# Side-chain changes in a minibinder against RsmD

The target is the 16S rRNA (guanine(966)-N(2))-methyltransferase RsmD from Actinomycetota, with this sequence: MTRIIGGIAGSIKLASPAKVTRPTSDRIREAIFNRLEARTELDEITVLDLYAGTGALGLEAVSRGAAKCILVEKDSKAAVICIKNAQQVLAALEKAKLEPDVQVANKSVASFLASTNQSFDLVFIDPPYEVENQEITENLTQLIPHLAEFATVMVERSSRSGDFQIPAGLSLDSQKTYGDTEIFWLSAD

The starting design is a 94-residue minibinder: SDDDDVVRLVISIHLEDGEATLRIGIDGRAVNFKLEKAENPDAAIRDFAIEVIEGLAEDLEGEDVRVEIIFSGSELSDDTIREIRRVARERFGQ

The site on the target combines a strand, Asp101 to Asn106, the loop that follows it, and a helix face running from Ser76 to Glu94. The binder's third strand and adjoining loop pair with the target strand through backbone hydrogen bonds to Val104 and Asn106. Side chains from the binder's second and third strands and its first helix meet the target helix.

All structures here, and the effect of every change, are computed rather than measured. Each candidate makes one change to the current lead, the best design so far, and is compared with it.

## L56P

Binder Leu56 sits in the first helix and has no steady contact with the target. What happens when proline takes its place?

The candidate ranks far worse, and the starting design remains the current lead. The prediction cannot place this variant on the target with confidence. Proline lacks the backbone NH that a helix needs for hydrogen bonding, so it probably disturbs the fold that presents the binding surface.

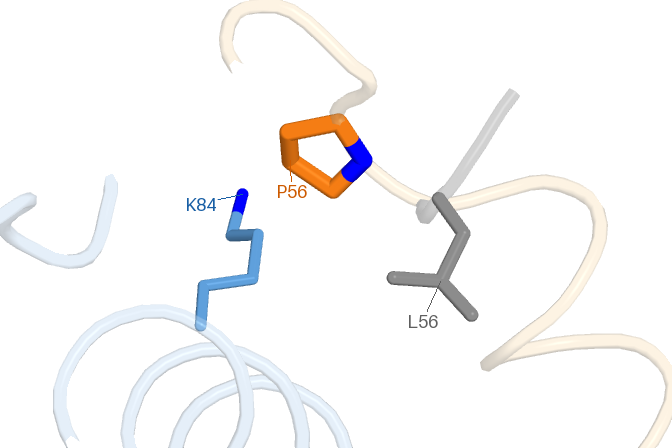
L56P laid onto the earlier design's pose near target Lys84, with the old side chain gray, the new one orange and the target's residues blue. Throughout, dashed lines are the polar contacts of just the one model drawn; the text goes by what most predictions agree on, which may be fewer bonds.

## K34E

Binder Lys34, in the third strand, pairs through its backbone with target Val104 and Asn106. What does reversing its charge do?

Predicted binding is greatly improved, and K34E is carried forward. Glutamate keeps the backbone pairing, rests against target Ala105 and Lys107, and forms a salt bridge with that lysine. The likely explanation is that a positive charge beside a target lysine has given way to a complementary one, so both relief of repulsion and new attraction may contribute.

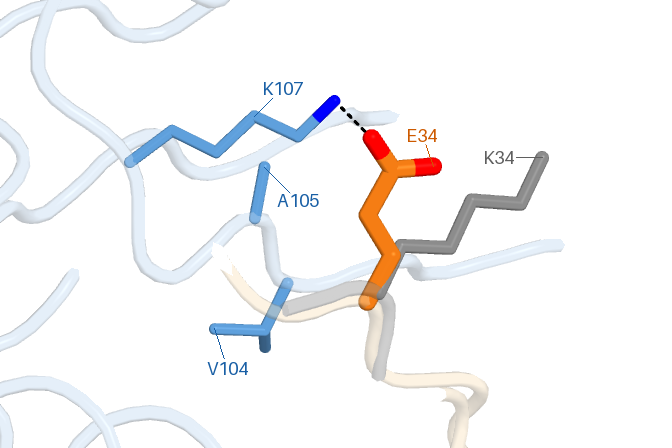
K34E with target Val104, Ala105 and Lys107.

## R29A

Binder Arg29, also in the third strand, lies along target Leu90, Ala91 and Glu94. It forms a salt bridge with Glu94, and its backbone hydrogen-bonds to target Gln87. How does alanine compare?

It ranks far lower, so arginine stays. Ala29 touches only target Leu90, and binder Glu34 loses its contact with target Ala105. A methyl group appears too short to cover this stretch of helix, although the change removes length and charge together and cannot separate them.

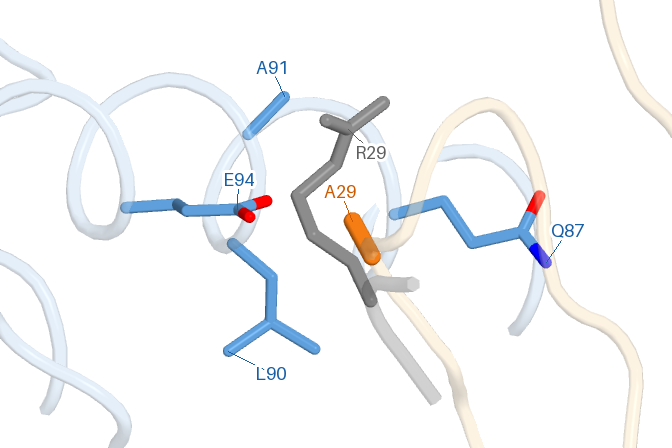
R29A with target Gln87, Leu90, Ala91 and Glu94.

## E51L

In the current lead, Glu51 on the binder's first helix touches target Ser76, Lys77 and Val80. What follows when the acid becomes a leucine?

This candidate ranks better and becomes the current lead. Leucine touches the same target residues, so new partners do not explain the gain. A nonpolar side chain plausibly suits Val80 and the hydrocarbon stem of Lys77, and it avoids the cost of partly shielding a charge from water.

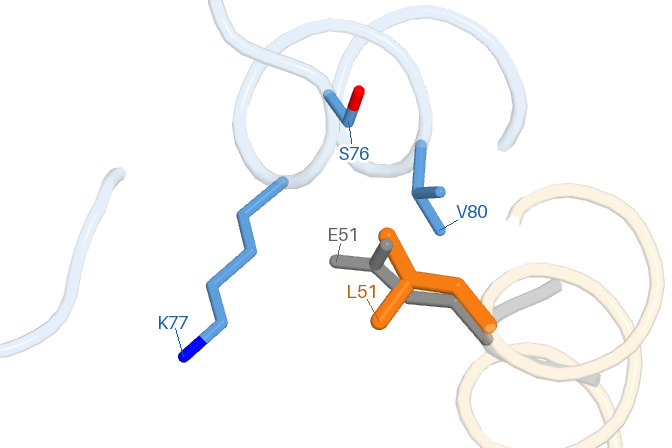
E51L beside target Ser76, Lys77 and Val80.

## R29K

Binder Arg29 spans target Leu90 to Glu94 and pairs with that glutamate's charge. How does lysine, also long and positive, fare here?

It ranks worse and is set aside. Lysine retains the packing, the salt bridge and the backbone hydrogen bond to target Gln87, so the contacts leave the drop unexplained.

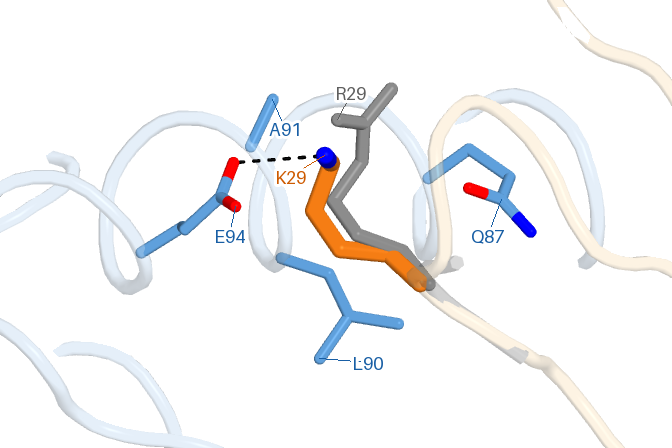
R29K alongside target Gln87, Leu90, Ala91 and Glu94.

## N32F

Binder Asn32, in the third strand, makes a backbone hydrogen bond with target Val104. What does an aromatic ring do at this position?

Predicted binding is essentially unchanged, and the current lead keeps asparagine. Phenylalanine preserves the bond, adds backbone pairing with target Val102 and leans on target Gln103. Extra contacts need not raise a design's rank, and this position seems to contribute mainly through its backbone.

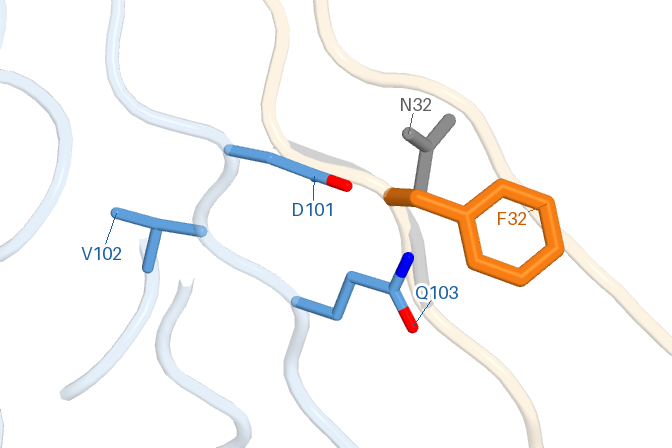
N32F with target Asp101, Val102 and Gln103.

## D59A

Asp59, on the binder's first helix, touches target Lys84 and forms a salt bridge with it. What comes of trimming it to alanine?

The candidate ranks lower, and aspartate is retained. Alanine still touches Lys84 but cannot pair with its charge, and binder Glu34 no longer contacts target Ala105. Either loss could account for the result in this design.

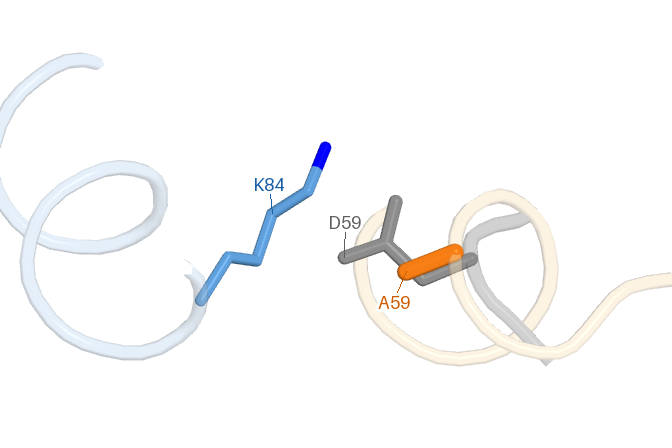
D59A next to target Lys84.

## A44R

Binder Ala44, in the first helix, makes no consistent contact with the target. How does the design respond to a long, charged arginine there?

Predicted binding is improved, and A44R joins the current lead. Arginine hydrogen-bonds to both the backbone and the side chain of target Asn106. Binder Leu35 now touches that asparagine too, and binder Arg29 gains a hydrogen bond to target Gln87, while binder Glu36 loses one to target Ser111. The gain probably comes from reaching polar groups that lie beyond alanine's range.

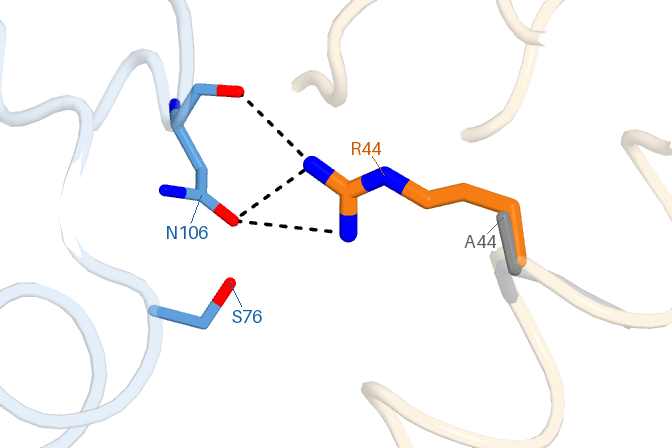
A44R with target Ser76 and Asn106.

## R29A with Arg44 in place

Binder Arg29 now has that additional hydrogen bond to target Gln87, besides its contacts with Leu90, Ala91 and Glu94. What does alanine do in this setting?

Once again it ranks far worse and is dropped. Ala29 keeps only the backbone bond to Gln87 and the contact with Leu90. Elsewhere, binder Val31 and Phe48 gain contacts with target Ala86 and Ile83 respectively, while binder Glu34 and Val52 lose theirs with target Ala105 and Ile83. That rearrangement apparently cannot make up for the uncovered stretch of helix.

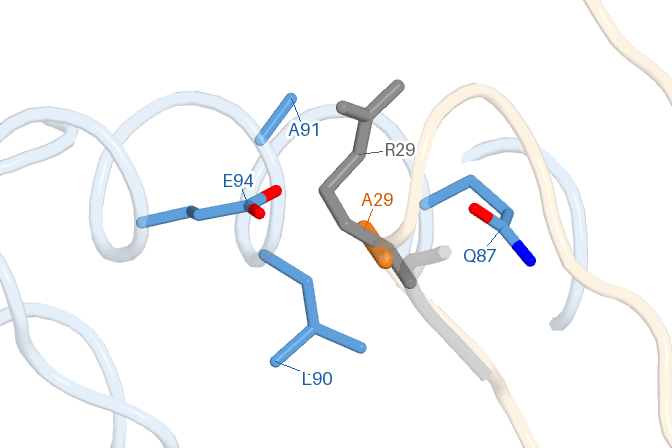
R29A against target Gln87, Leu90, Ala91 and Glu94.

## F33V

Binder Phe33 projects from the third strand onto target Ala79, Ile83 and Val104. What is the effect of exchanging its ring for the smaller valine?

The candidate ranks higher and takes over as the current lead. Valine touches only Ile83, but binder Phe48 now reaches target Ala79 and Ile83. Binder Arg29 gives up its additional bond to target Gln87, binder Asn32 loses a backbone bond it had acquired with target Val102, and binder Val52 leaves Ile83.

Valine is branched near the backbone and favors strands, and its smaller size may let Phe48 settle against the target helix. A residue's best size can depend on what its neighbors do with the space.

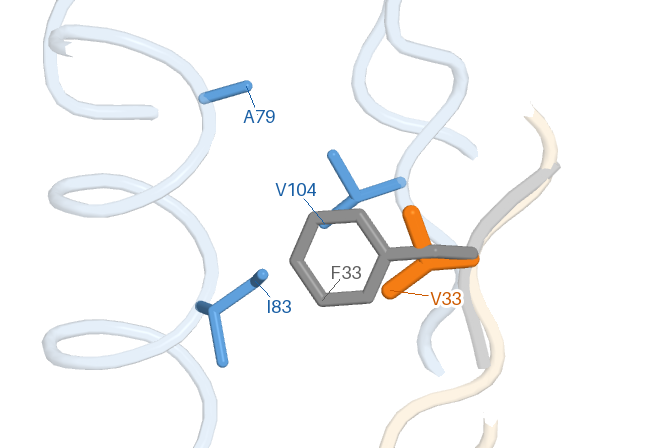
F33V with target Ala79, Ile83 and Val104.

## D59N

Binder Asp59 still forms its salt bridge with target Lys84. What happens with asparagine, which has a similar shape and no charge?

The rank holds about level, and aspartate stays. Asparagine touches Lys84 without the salt bridge, which suggests that the charge pair adds little to this version of the binder.

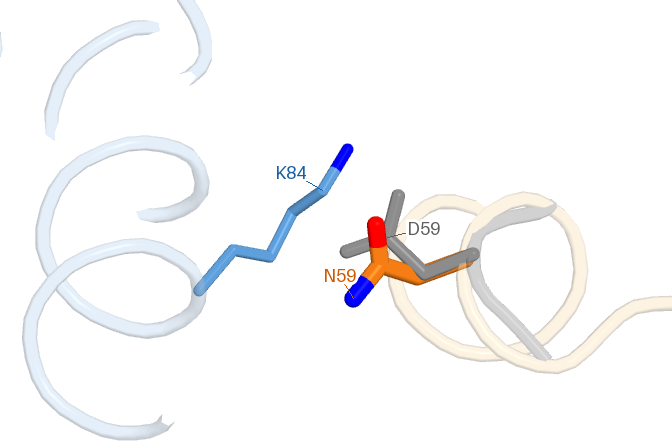
D59N beside target Lys84.

## R29L

Binder Arg29 offers the target helix both a long stem, lying on Leu90, Ala91 and Glu94, and a charge to pair with Glu94. Where does a nonpolar leucine rank?

It comes out about the same, and the current lead stands. Leucine loses the salt bridge but keeps all of those packing partners and the backbone bond to target Gln87. Set beside the alanine results, this suggests that covering the helix matters more than charge, with the caution that alanine is tested only in earlier designs.

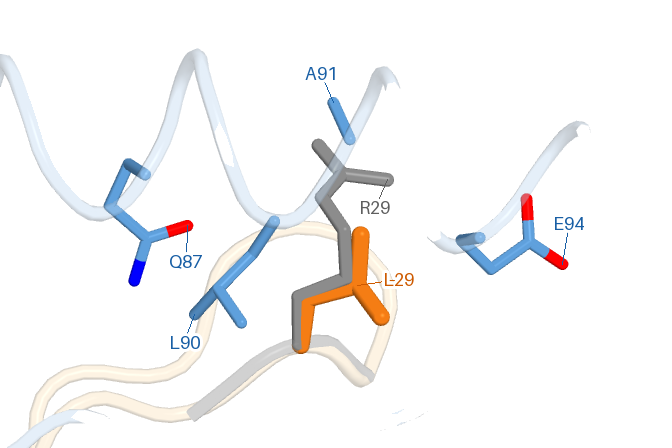
R29L with target Gln87, Leu90, Ala91 and Glu94.

## E36Q

Binder Glu36, in the loop after the third strand, pairs backbone to backbone with target Asn106, touches Lys107 and hydrogen-bonds to the backbone of Ser108. What does neutral glutamine do here?

Predicted binding is about unchanged, so glutamate remains. Glutamine preserves those interactions and also touches target Ser111. None of them appears to require a negative charge.

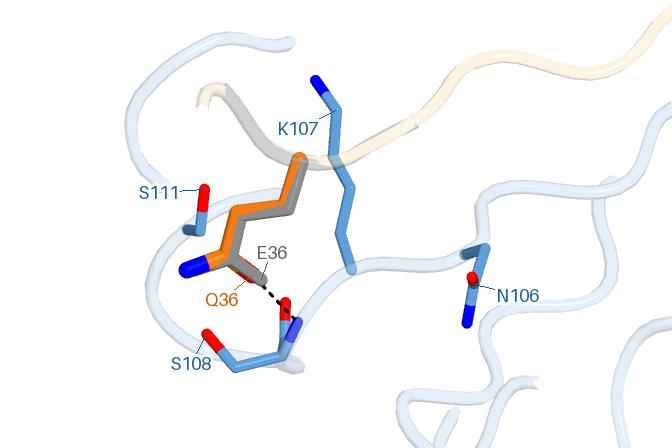
E36Q among target Asn106, Lys107, Ser108 and Ser111.

## D59A with Val33 and Arg44 in place

Binder Asp59 remains paired with target Lys84, but the current lead has acquired A44R and F33V since the earlier alanine candidate. How does D59A fare now?

This time it ranks about the same, and it is not adopted. As before, alanine touches Lys84 and loses the salt bridge. Perhaps the intervening changes make the interface less dependent on that pair, which would agree with the asparagine result.

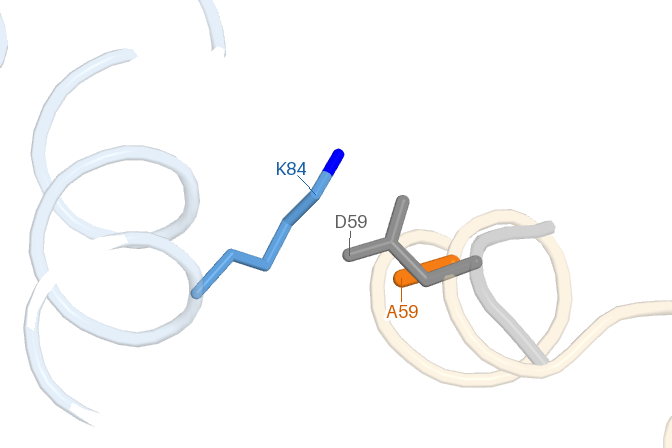
D59A with target Lys84.

## R44Y

Binder Arg44 hydrogen-bonds to the backbone and side chain of target Asn106. What happens when tyrosine replaces it?

The ranking hardly moves, and arginine is kept. Tyrosine holds the bond to the asparagine's side chain but not the one to its backbone. Enough length to offer Asn106 a hydrogen bond may be what sets both residues apart from alanine.

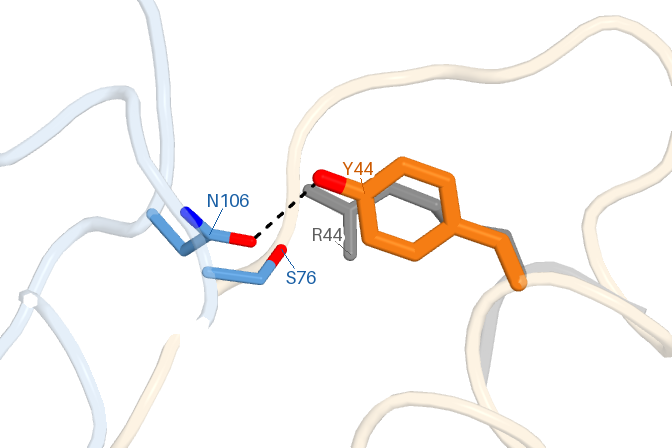
R44Y near target Ser76 and Asn106.

## R29K with Val33 and Arg44 in place

Binder Arg29 continues to cover target Leu90, Ala91 and Glu94, with its salt bridge intact. How does lysine compare in the present design?

The two rank about equally, and arginine stays. Lysine again reproduces the packing, the salt bridge and the backbone bond to target Gln87. Its earlier penalty seems to depend on the rest of the binder, in a way these contacts do not reveal.

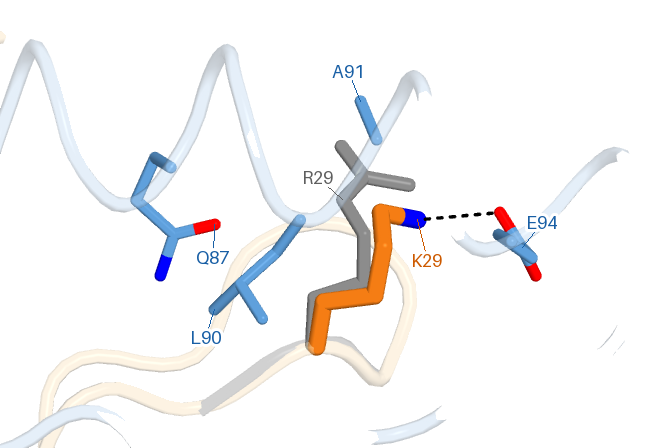
R29K with target Gln87, Leu90, Ala91 and Glu94.

## E34F

Binder Glu34 pairs with the backbone of target Val104 and Asn106, touches Ala105 and forms a salt bridge with Lys107. What results from putting phenylalanine there?

Predicted binding stays much the same, and glutamate is retained. The backbone pairing survives, while the ring trades the contacts with Ala105 and Lys107 for one with target Gln103. Binder Glu36 also comes to touch target Ser111. Since a neutral residue does about as well as the acid, the large gain from K34E may owe much to removing lysine, or the ring's packing may compensate for the lost salt bridge.

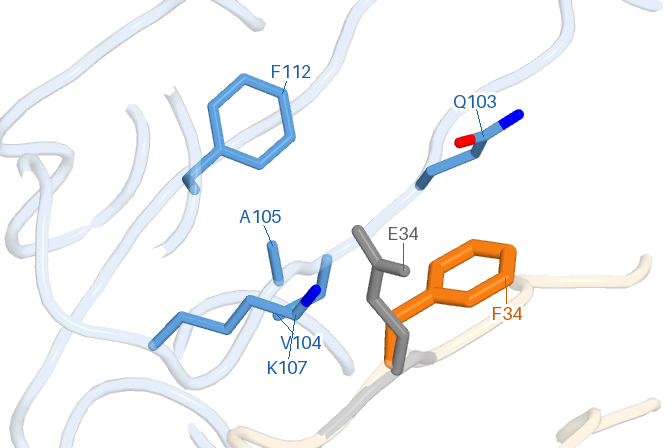
E34F with target Gln103, Val104, Ala105, Lys107 and Phe112.

## The final design

The best design carries K34E, E51L, A44R and F33V. It ranks far better than the start, and its interface is predicted with confidence.

Its sequence is: SDDDDVVRLVISIHLEDGEATLRIGIDGRAVNVELEKAENPDARIRDFAILVIEGLAEDLEGEDVRVEIIFSGSELSDDTIREIRRVARERFGQ

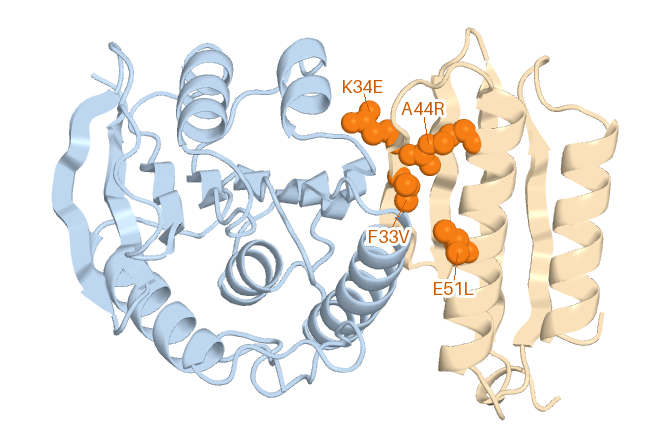
The final complex, with the target pale blue, the binder pale orange and the side chains that differ from the start as orange spheres.

## What this target wants from a binder

The predictions favor backbone pairing between binder positions 32, 34 and 36 and target Val104 and Asn106. Side chains there have some freedom, although position 34, near target Lys107, favors glutamate over lysine and also accepts phenylalanine. Binder position 44 suits a long hydrogen-bonding residue, arginine or tyrosine, that reaches target Asn106.

Along the target helix, the predictions favor well-fitted packing. Binder Leu51 meets target Ser76 and Lys77, and a compact Val33 shares target Ile83 with binder Ile24 and Phe48. Binder Ile26 and Val31 rest on target Gln87. Binder position 29 needs enough side chain to cover target Leu90, Ala91 and Glu94: arginine is the most consistent choice, with leucine and lysine matching it in the final design. Binder Asp59 is a reasonable partner for target Lys84, though its charge is dispensable in that design.

The predictions argue against proline within the binder's first helix, alanine at position 29 and lysine at position 34. They also show that a change's cost can shift with the surrounding sequence, so it is worth retesting as a design evolves.